The starting design is a 125-residue nanobody, and its target is a nucleoside deaminase from Terrabacter. At the outset the nanobody has no reliably predicted seat on the enzyme. Every structure and binding effect here is a model's educated guess, computed rather than measured.

Target sequence: MTVKPSAGSDSDRDMLAVALDEARAGLAEGGIPIGGALFAADGTLLGRGRNRRVQEDDPSIHGETDAFRKAGRQRSYRGTTMVTTLSPCWYCSGLIRQFGISRLVIGESRTFTGGHDWLADDAGVEVVLLDDPDCVRMMTDFIAARPDLWNEDIGVD

Starting binder sequence: QVQLQESGGGLVQAGGSLRLSCAASGRIALISALGWFRQAPGKEREFVAAIILANRRTKYVDSVKGRFTISRDNSKNTVYLEMNSLKPEDTAVYYCGAQRPNLDDEIYEDEFDYWGQGTQVTVSS

This is the structural model for those sequences.
Amino acid sequence: MTVKPSAGSDSDRDMLAVALDEARAGLAEGGIPIGGALFAADGTLLGRGRNRRVQEDDPSIHGETDAFRKAGRQRSYRGTTMVTTLSPCWYCSGLIRQFGISRLVIGESRTFTGGHDWLADDAGVEVVLLDDPDCVRMMTDFIAARPDLWNEDIGVD
Amino acid sequence: QVQLQESGGGLVQAGGSLRLSCAASGRIALISALGWFRQAPGKEREFVAAIILANRRTKYVDSVKGRFTISRDNSKNTVYLEMNSLKPEDTAVYYCGAQRPNLDDEIYEDEFDYWGQGTQVTVSS
């Protein structure tokens, strides 16, 4: 079933703000403005990151994977929340499923829709889609300005 | 929105030890670090030590290095300040503070926005 937008909790919005700060930093660096963060069950920030395709010349570094690696080795990811400014692609969705990350908070899925419905339906991940207008606007403007770079990152010619 | 509860203060002889605790609750996503500041009578509040919650990196003011140790409980939003070799000049009200998240995940003494009520530490000679 398609996950529908919701207001989320105050904590969900606090988490998105961290990811959005990362996305904005990425944009200022000339990169793709997608940010992520991983939070422990008790709300502690474990790691934060951003898409670094341009900055590190490495297409495997998405907001989610960067936050995940920056969190360092965790004994368990059960109860954690991954927050991202944009719906996670299939391989980031696979990371979320593989490690049993319990919650996914998404800024928006209007400019790109990845694997979050699959995570909700098939993996039991609690998905919160905030449909944040700042996240939408930032990606919409980026795609209009740099369609070649965006298409490259999503494997589209 | 964030609540900070200190405990562990008291009276101790010079050369002695104390352990302070600070428990954080509420909107934990608003904070990235917990730390300790102190204020002696007639003086400005000064930074003592802090720890980043995610990675346990620490920062200390020079006057306490080697004597004070800050640490974090693995399963709680609680930090401890182990104070050894205490001196009369360490006498102050000790405040737990919490810092908001920042892009470089560092400790900035001027970004502590949330405060506890304080706990008195008195070191007698």

Residues are numbered sequentially along each chain, without an antibody numbering scheme. Each step changes the binder's complementarity-determining regions (CDRs) and is compared with the incumbent, the best design so far.

## Step 1: Arg27→Leu + Leu53→Met

Think of Arg27→Leu + Leu53→Met as a predicted downgrade to binding. CDR1 trades a positive charge for a hydrocarbon, and CDR2 gains a more flexible hydrophobic side chain. Neither design has a dependable placement, so contacts cannot explain the result. The starting design stays.

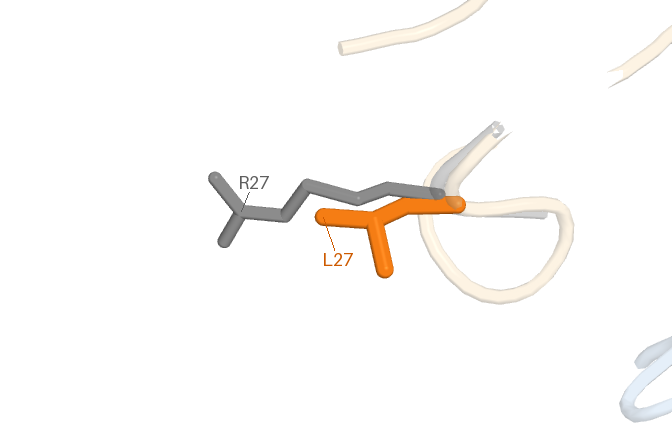
Arg27→Leu with the old binder overlaid on the new pose and no target residue near enough to draw; close-ups show old side chains in gray, new ones in orange and target residues in blue. The close-ups each come from a single predicted structure, whose polar contacts are dashed; some don't hold up in repeat predictions, and the text doesn't count them.

## Step 2: Arg27→Tyr + Leu103→Lys

By the model's reckoning, the Arg27→Tyr + Leu103→Lys variant is a weaker binder than the incumbent. An aromatic ring replaces a charge in CDR1, while a charge replaces a hydrophobic group in CDR3. The binding geometry remains uncertain, and both changes are dropped.

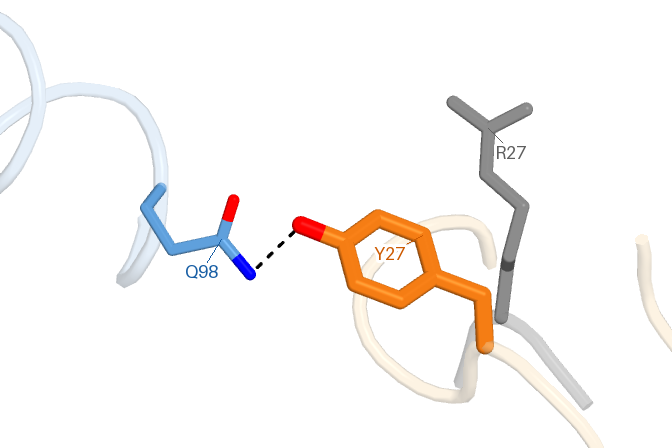
Arg27→Tyr with target Gln98, the old binder overlaid on the new pose.

## Step 3: Ala29→Tyr

Relative to the incumbent, Ala29→Tyr is predicted to make the nanobody a poorer binder. Tyrosine offers far more surface than this CDR1 alanine, but also needs more room. No trustworthy pose emerges to show whether crowding is the problem, and alanine stays.

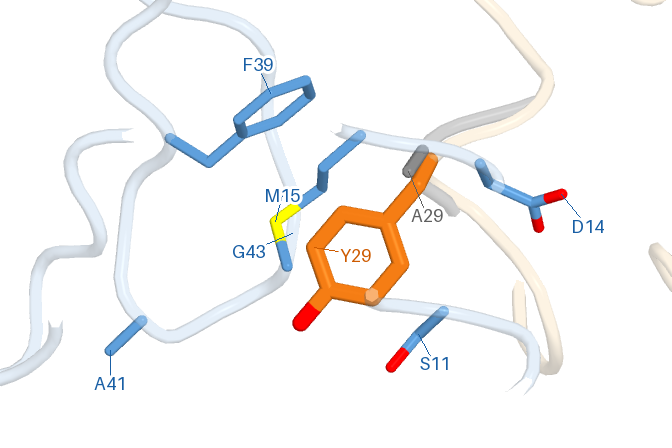
Ala29→Tyr with target Ser11, Asp14, Met15, Phe39, Ala41 and Gly43.

## Step 4: Ile28→Gly + Leu30→Arg

The modelled complex bearing Ile28→Gly + Leu30→Arg is likely looser than the incumbent's. CDR1 loses two hydrophobic side chains and gains backbone freedom and a positive charge. The nanobody still finds no definite site. The pair is discarded, though this comparison cannot judge either change separately.

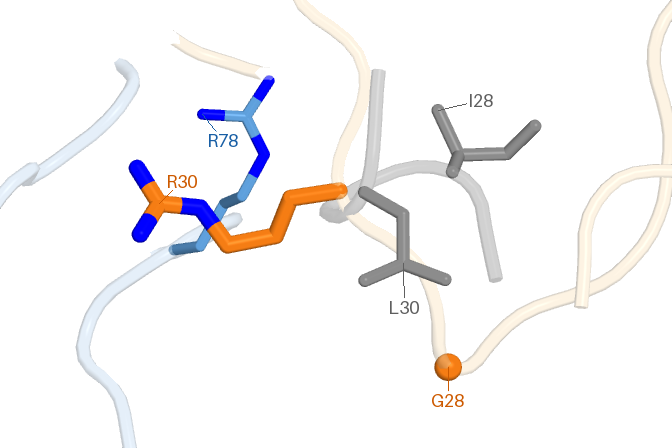
Ile28→Gly + Leu30→Arg with target Arg78, the old binder overlaid on the new pose.

## Step 5: Asn102→Ser + Leu103→Met

The Asn102→Ser + Leu103→Met variant, set against the incumbent, is predicted to be a weaker binder. Both CDR3 changes are conservative: one residue stays polar and the other hydrophobic. With the placement unresolved, the loss has no clear structural cause, and neither is kept.

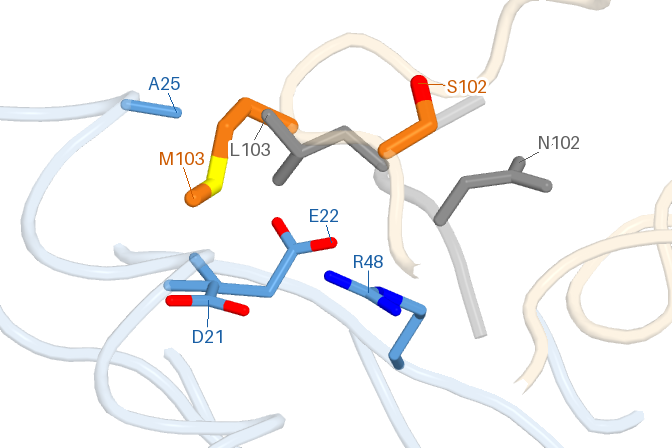
Asn102→Ser + Leu103→Met with target Asp21, Glu22, Ala25 and Arg48.

## Step 6: Arg27→Lys + Leu103→Asn

Think of Arg27→Lys + Leu103→Asn as an expected setback for binding. Lysine preserves the CDR1 charge without arginine's broad hydrogen-bonding head, and asparagine makes the CDR3 position polar. There are no dependable contacts to say which matters, and the incumbent stands.

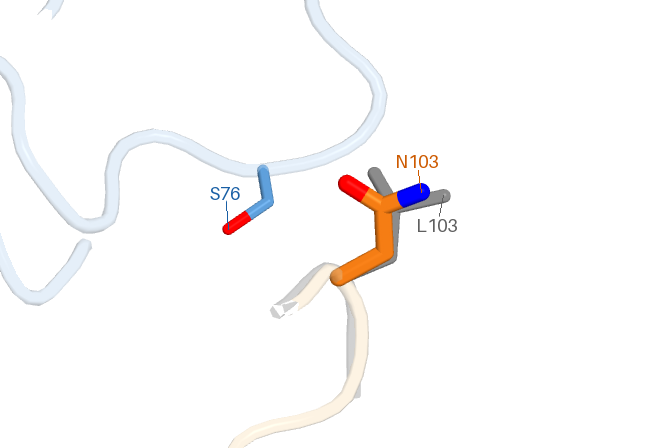
Leu103→Asn with target Ser76, the old binder overlaid on the new pose.

## Step 7: Arg27→Lys + Ala54→Leu

The model rates the Arg27→Lys + Ala54→Leu variant a weaker binder than the incumbent. The same lysine now accompanies a larger hydrophobic residue in CDR2, and the pose is again doubtful. Lysine has only appeared in company, so it cannot be singled out. Both changes are set aside.

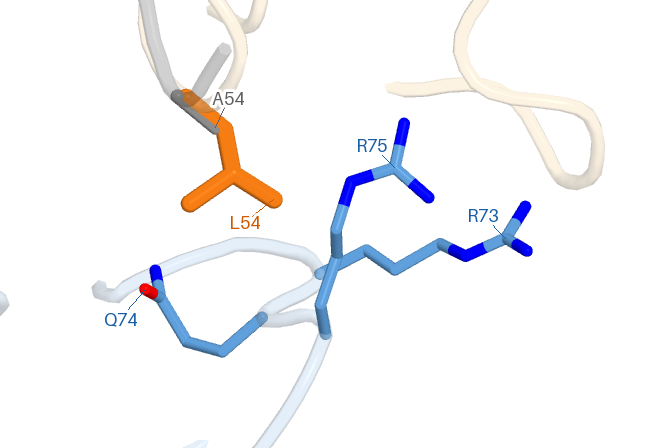
Ala54→Leu with target Arg73, Gln74 and Arg75, the old binder overlaid on the new pose.

## Step 8: Leu30→Tyr

Relative to the incumbent, Leu30→Tyr yields a poorer predicted binder. A ring and a hydroxyl at this CDR1 position could support stacking or hydrogen bonding, but no credible interface appears before or after. The change is not carried forward.

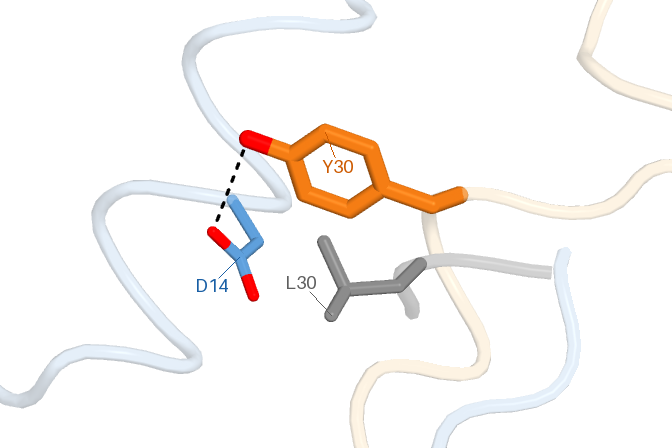
Leu30→Tyr with target Asp14.

## Step 9: Leu30→Asn + Pro101→Glu

With Leu30→Asn + Pro101→Glu, the computed complex is likely looser than the incumbent's. CDR1 becomes more polar, while CDR3 gains a negative charge and loses proline's backbone restraint. A floppier loop can cost more to order, but the uncertain poses leave that a conjecture. Neither change stays.

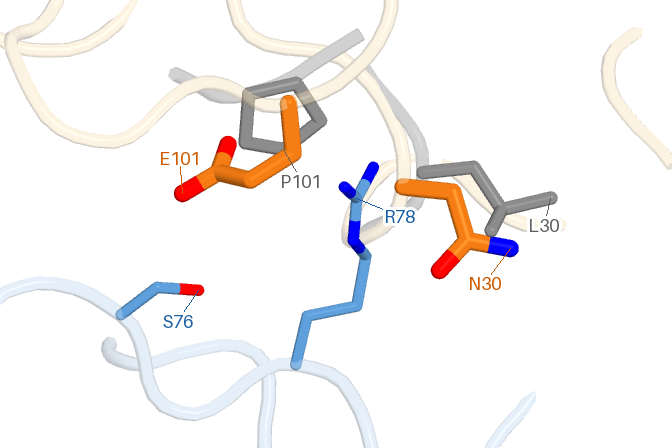
Leu30→Asn + Pro101→Glu with target Ser76 and Arg78, the old binder overlaid on the new pose.

## Step 10: Arg27→Thr

The Arg27→Thr variant, set against the incumbent, is expected to bind more weakly. This lone change removes both reach and charge from CDR1. It suggests that the arginine is useful, although no target partner can be assigned in either design. Arginine remains.

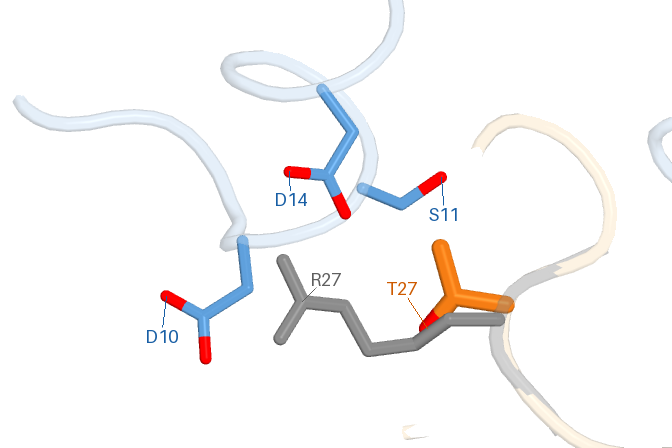
Arg27→Thr with target Asp10, Ser11 and Asp14.

## Step 11: Asn102→His

Think of Asn102→His as a downgrade to predicted binding. Histidine can donate and accept hydrogen bonds, as this CDR3 asparagine can, but does so from a bulkier ring. The model still cannot place the nanobody with assurance, so the cause is open and the change is dropped.

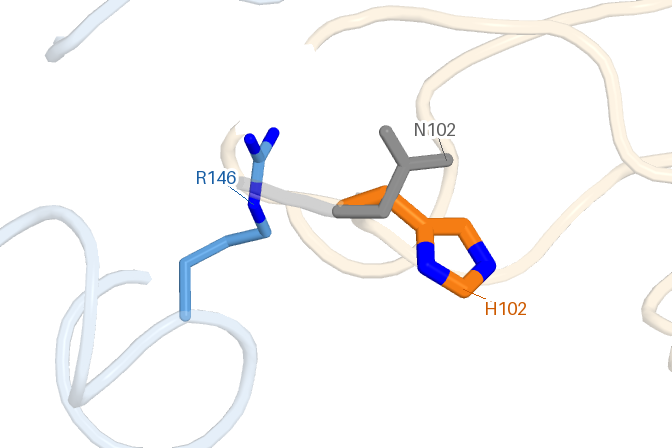
Asn102→His with target Arg146, the old binder overlaid on the new pose.

## Step 12: Arg27→His + Ala54→Trp

By the model's reckoning, Arg27→His + Ala54→Trp gives a weaker binder than the incumbent. CDR1 receives a shorter, mostly neutral side chain, and CDR2 the bulkiest one available. No settled interface accounts for the loss, and the starting design remains the incumbent.

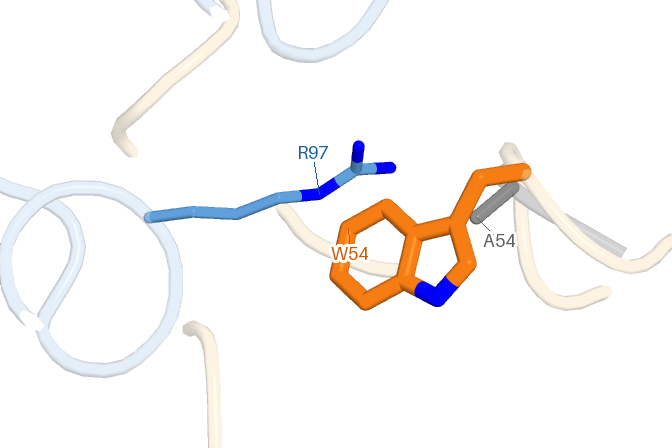
Ala54→Trp with target Arg97, the old binder overlaid on the new pose.

## Step 13: Leu30→Arg

Relative to the incumbent, Leu30→Arg makes the nanobody a far better predicted binder. Where the leucine had no assignable partner, the CDR1 arginine rests against Asp14 on a target helix. A long, positive side chain plausibly suits this acidic spot better than leucine, tyrosine or asparagine, although the contact is modelled as packing, without a salt bridge. This variant becomes the incumbent.

Compare step 4, where the same arginine came with Ile28→Gly. The two variants differ only at binder position 28, so glycine there appears to cancel the benefit. A useful change can be hidden by its companion.

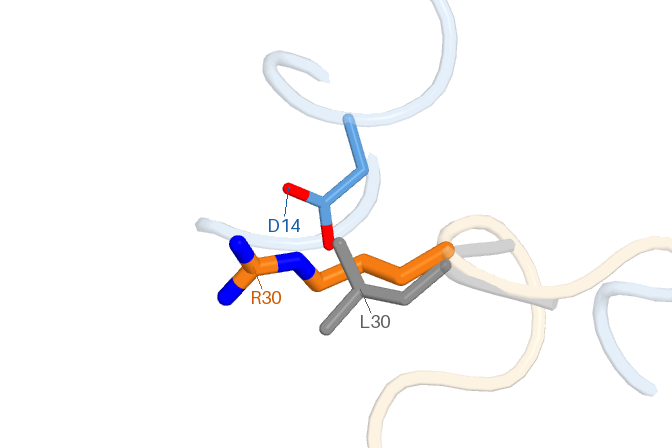
Leu30→Arg with target Asp14.

## Step 14: Leu103→Tyr

The modelled complex bearing Leu103→Tyr is likely far looser than the incumbent's. The CDR3 leucine lies against target Asp21, Glu22 and Ala25, further along the helix that carries Asp14. With tyrosine, the model loses its well-defined pose altogether.

Even acidic residues offer methylene groups for packing, and together with the alanine they seem to make a seat that fits leucine but accommodates a long, rigid ring poorly. Leucine is retained.

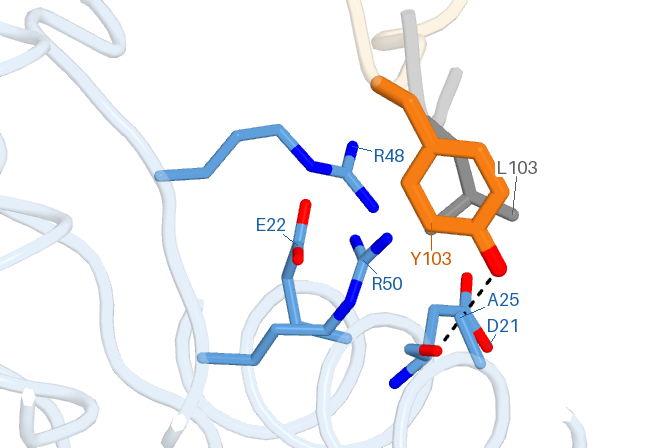
Leu103→Tyr with target Asp21, Glu22, Ala25, Arg48 and Arg50.

## Step 15: Ile28→Thr

The Ile28→Thr variant, set against the incumbent, is a weaker binder in the prediction. The CDR1 isoleucine sits against Gly43 in a target loop. Threonine gives up that contact and hydrogen-bonds to the backbone of target Asp42.

A new hydrogen bond need not be a net gain, since its partners must first give up bonds to water. Covering the exposed backbone at the target's glycine with a hydrophobic side chain seems worth more, which also fits the result with Ile28→Gly. Isoleucine stays.

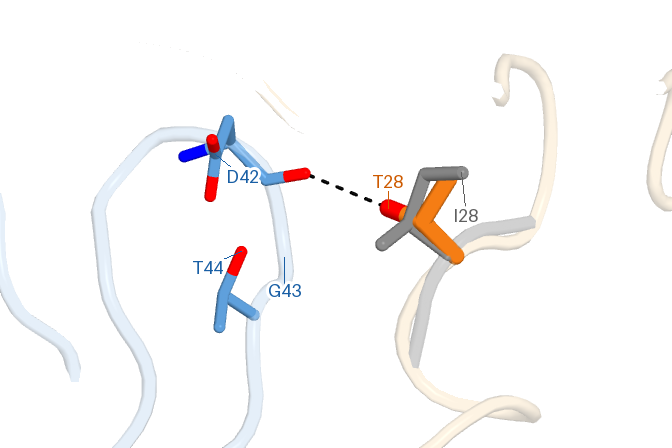
Ile28→Thr with target Asp42, Gly43 and Thr44.

## Step 16: Ser32→Ala + Ala54→Gly

Think of Ser32→Ala + Ala54→Gly as a predicted upgrade to binding. In CDR1, position 32 makes no persistent target contact as either residue. In CDR2, alanine leans on target Leu46, whereas glycine only grazes Thr44, Leu45 and Leu46.

The contacts do not readily explain the gain. Removing the methyl group may let CDR2 settle more comfortably, or losing the serine hydroxyl may alter how CDR1 is supported. Neither change is tested alone, so they share the credit, and both enter the incumbent.

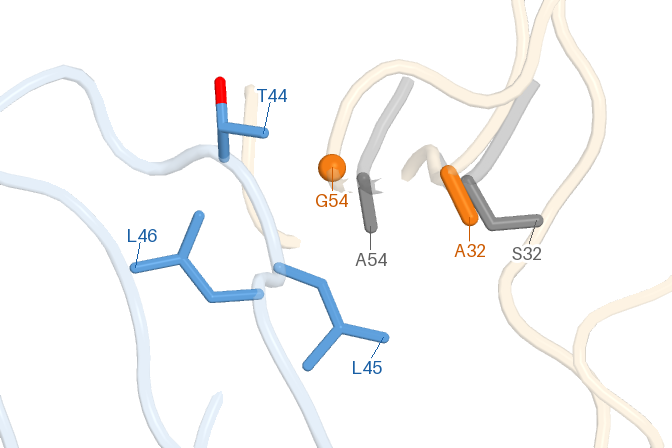
Ser32→Ala + Ala54→Gly with target Thr44, Leu45 and Leu46.

## Step 17: Arg27→Asn

By the model's reckoning, the Arg27→Asn variant is a far weaker binder than the incumbent. The CDR1 arginine lies along target Asp10 and forms salt bridges with Asp10 and Asp14. Asparagine instead touches target Ser11 and Asp14, hydrogen-bonding to the latter.

A short, neutral amide apparently cannot replace a long cation that spans acids one helical turn apart. The earlier replacements at this position agree, though their poses were unreliable and most came with a second change. Arginine is kept.

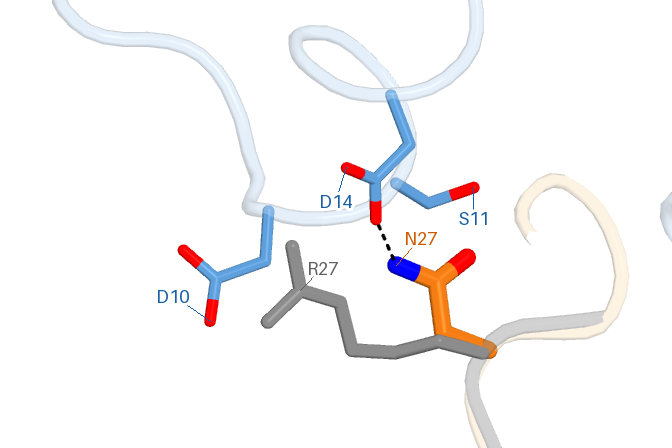
Arg27→Asn with target Asp10, Ser11 and Asp14.

## The final design and what the target wants

The best design overall comes from step 16 and carries Leu30→Arg + Ser32→Ala + Ala54→Gly. It is predicted to bind far better than the start, and the model is confident of its interface.

Final binder sequence: QVQLQESGGGLVQAGGSLRLSCAASGRIARIAALGWFRQAPGKEREFVAAIILGNRRTKYVDSVKGRFTISRDNSKNTVYLEMNSLKPEDTAVYYCGAQRPNLDDEIYEDEFDYWGQGTQVTVSS

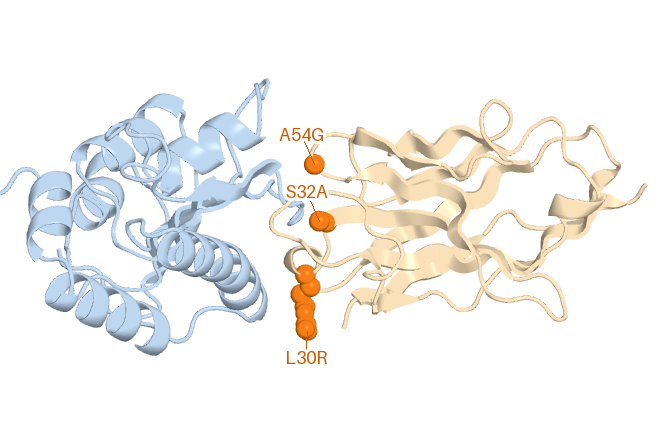
The whole final complex, with the target in pale blue, the binder in pale orange and side chains that differ from the start as orange spheres.

The predictions favor a binder that spans the target's acidic helix, from Asp10 to Ala25, and the neighboring strands and loop. At one end they favor long, positive side chains: binder Arg27 pairing with target Asp10 and Asp14, and binder Arg30 resting on Asp14. They also favor moderately sized hydrophobic residues, with binder Ile28 over target Gly43 and binder Leu103 against target Asp21, Glu22 and Ala25.

Several other contacts complete the modelled interface, with less evidence for what each needs. Binder Ala29 meets target Phe39, and binder Pro101 lies against target Val18 and Leu45, both nonpolar matches. Binder Asn102 is linked to target Arg48 by a backbone hydrogen bond. In the binder's framework, left unchanged throughout, Arg72 forms a salt bridge with target Asp42, and both Arg72 and Asn77 hydrogen-bond to target Thr44. Small residues at binder positions 32 and 54, alanine and glycine respectively, are favored as a pair.

On the binder, the predictions argue most clearly against a short, neutral residue at 27, threonine or glycine at 28, and tyrosine at 103, and more tentatively against tyrosine at 29 or 30 and histidine at 102. They favor keeping salt bridges and well-fitted packing over trading either for a hydrogen bond.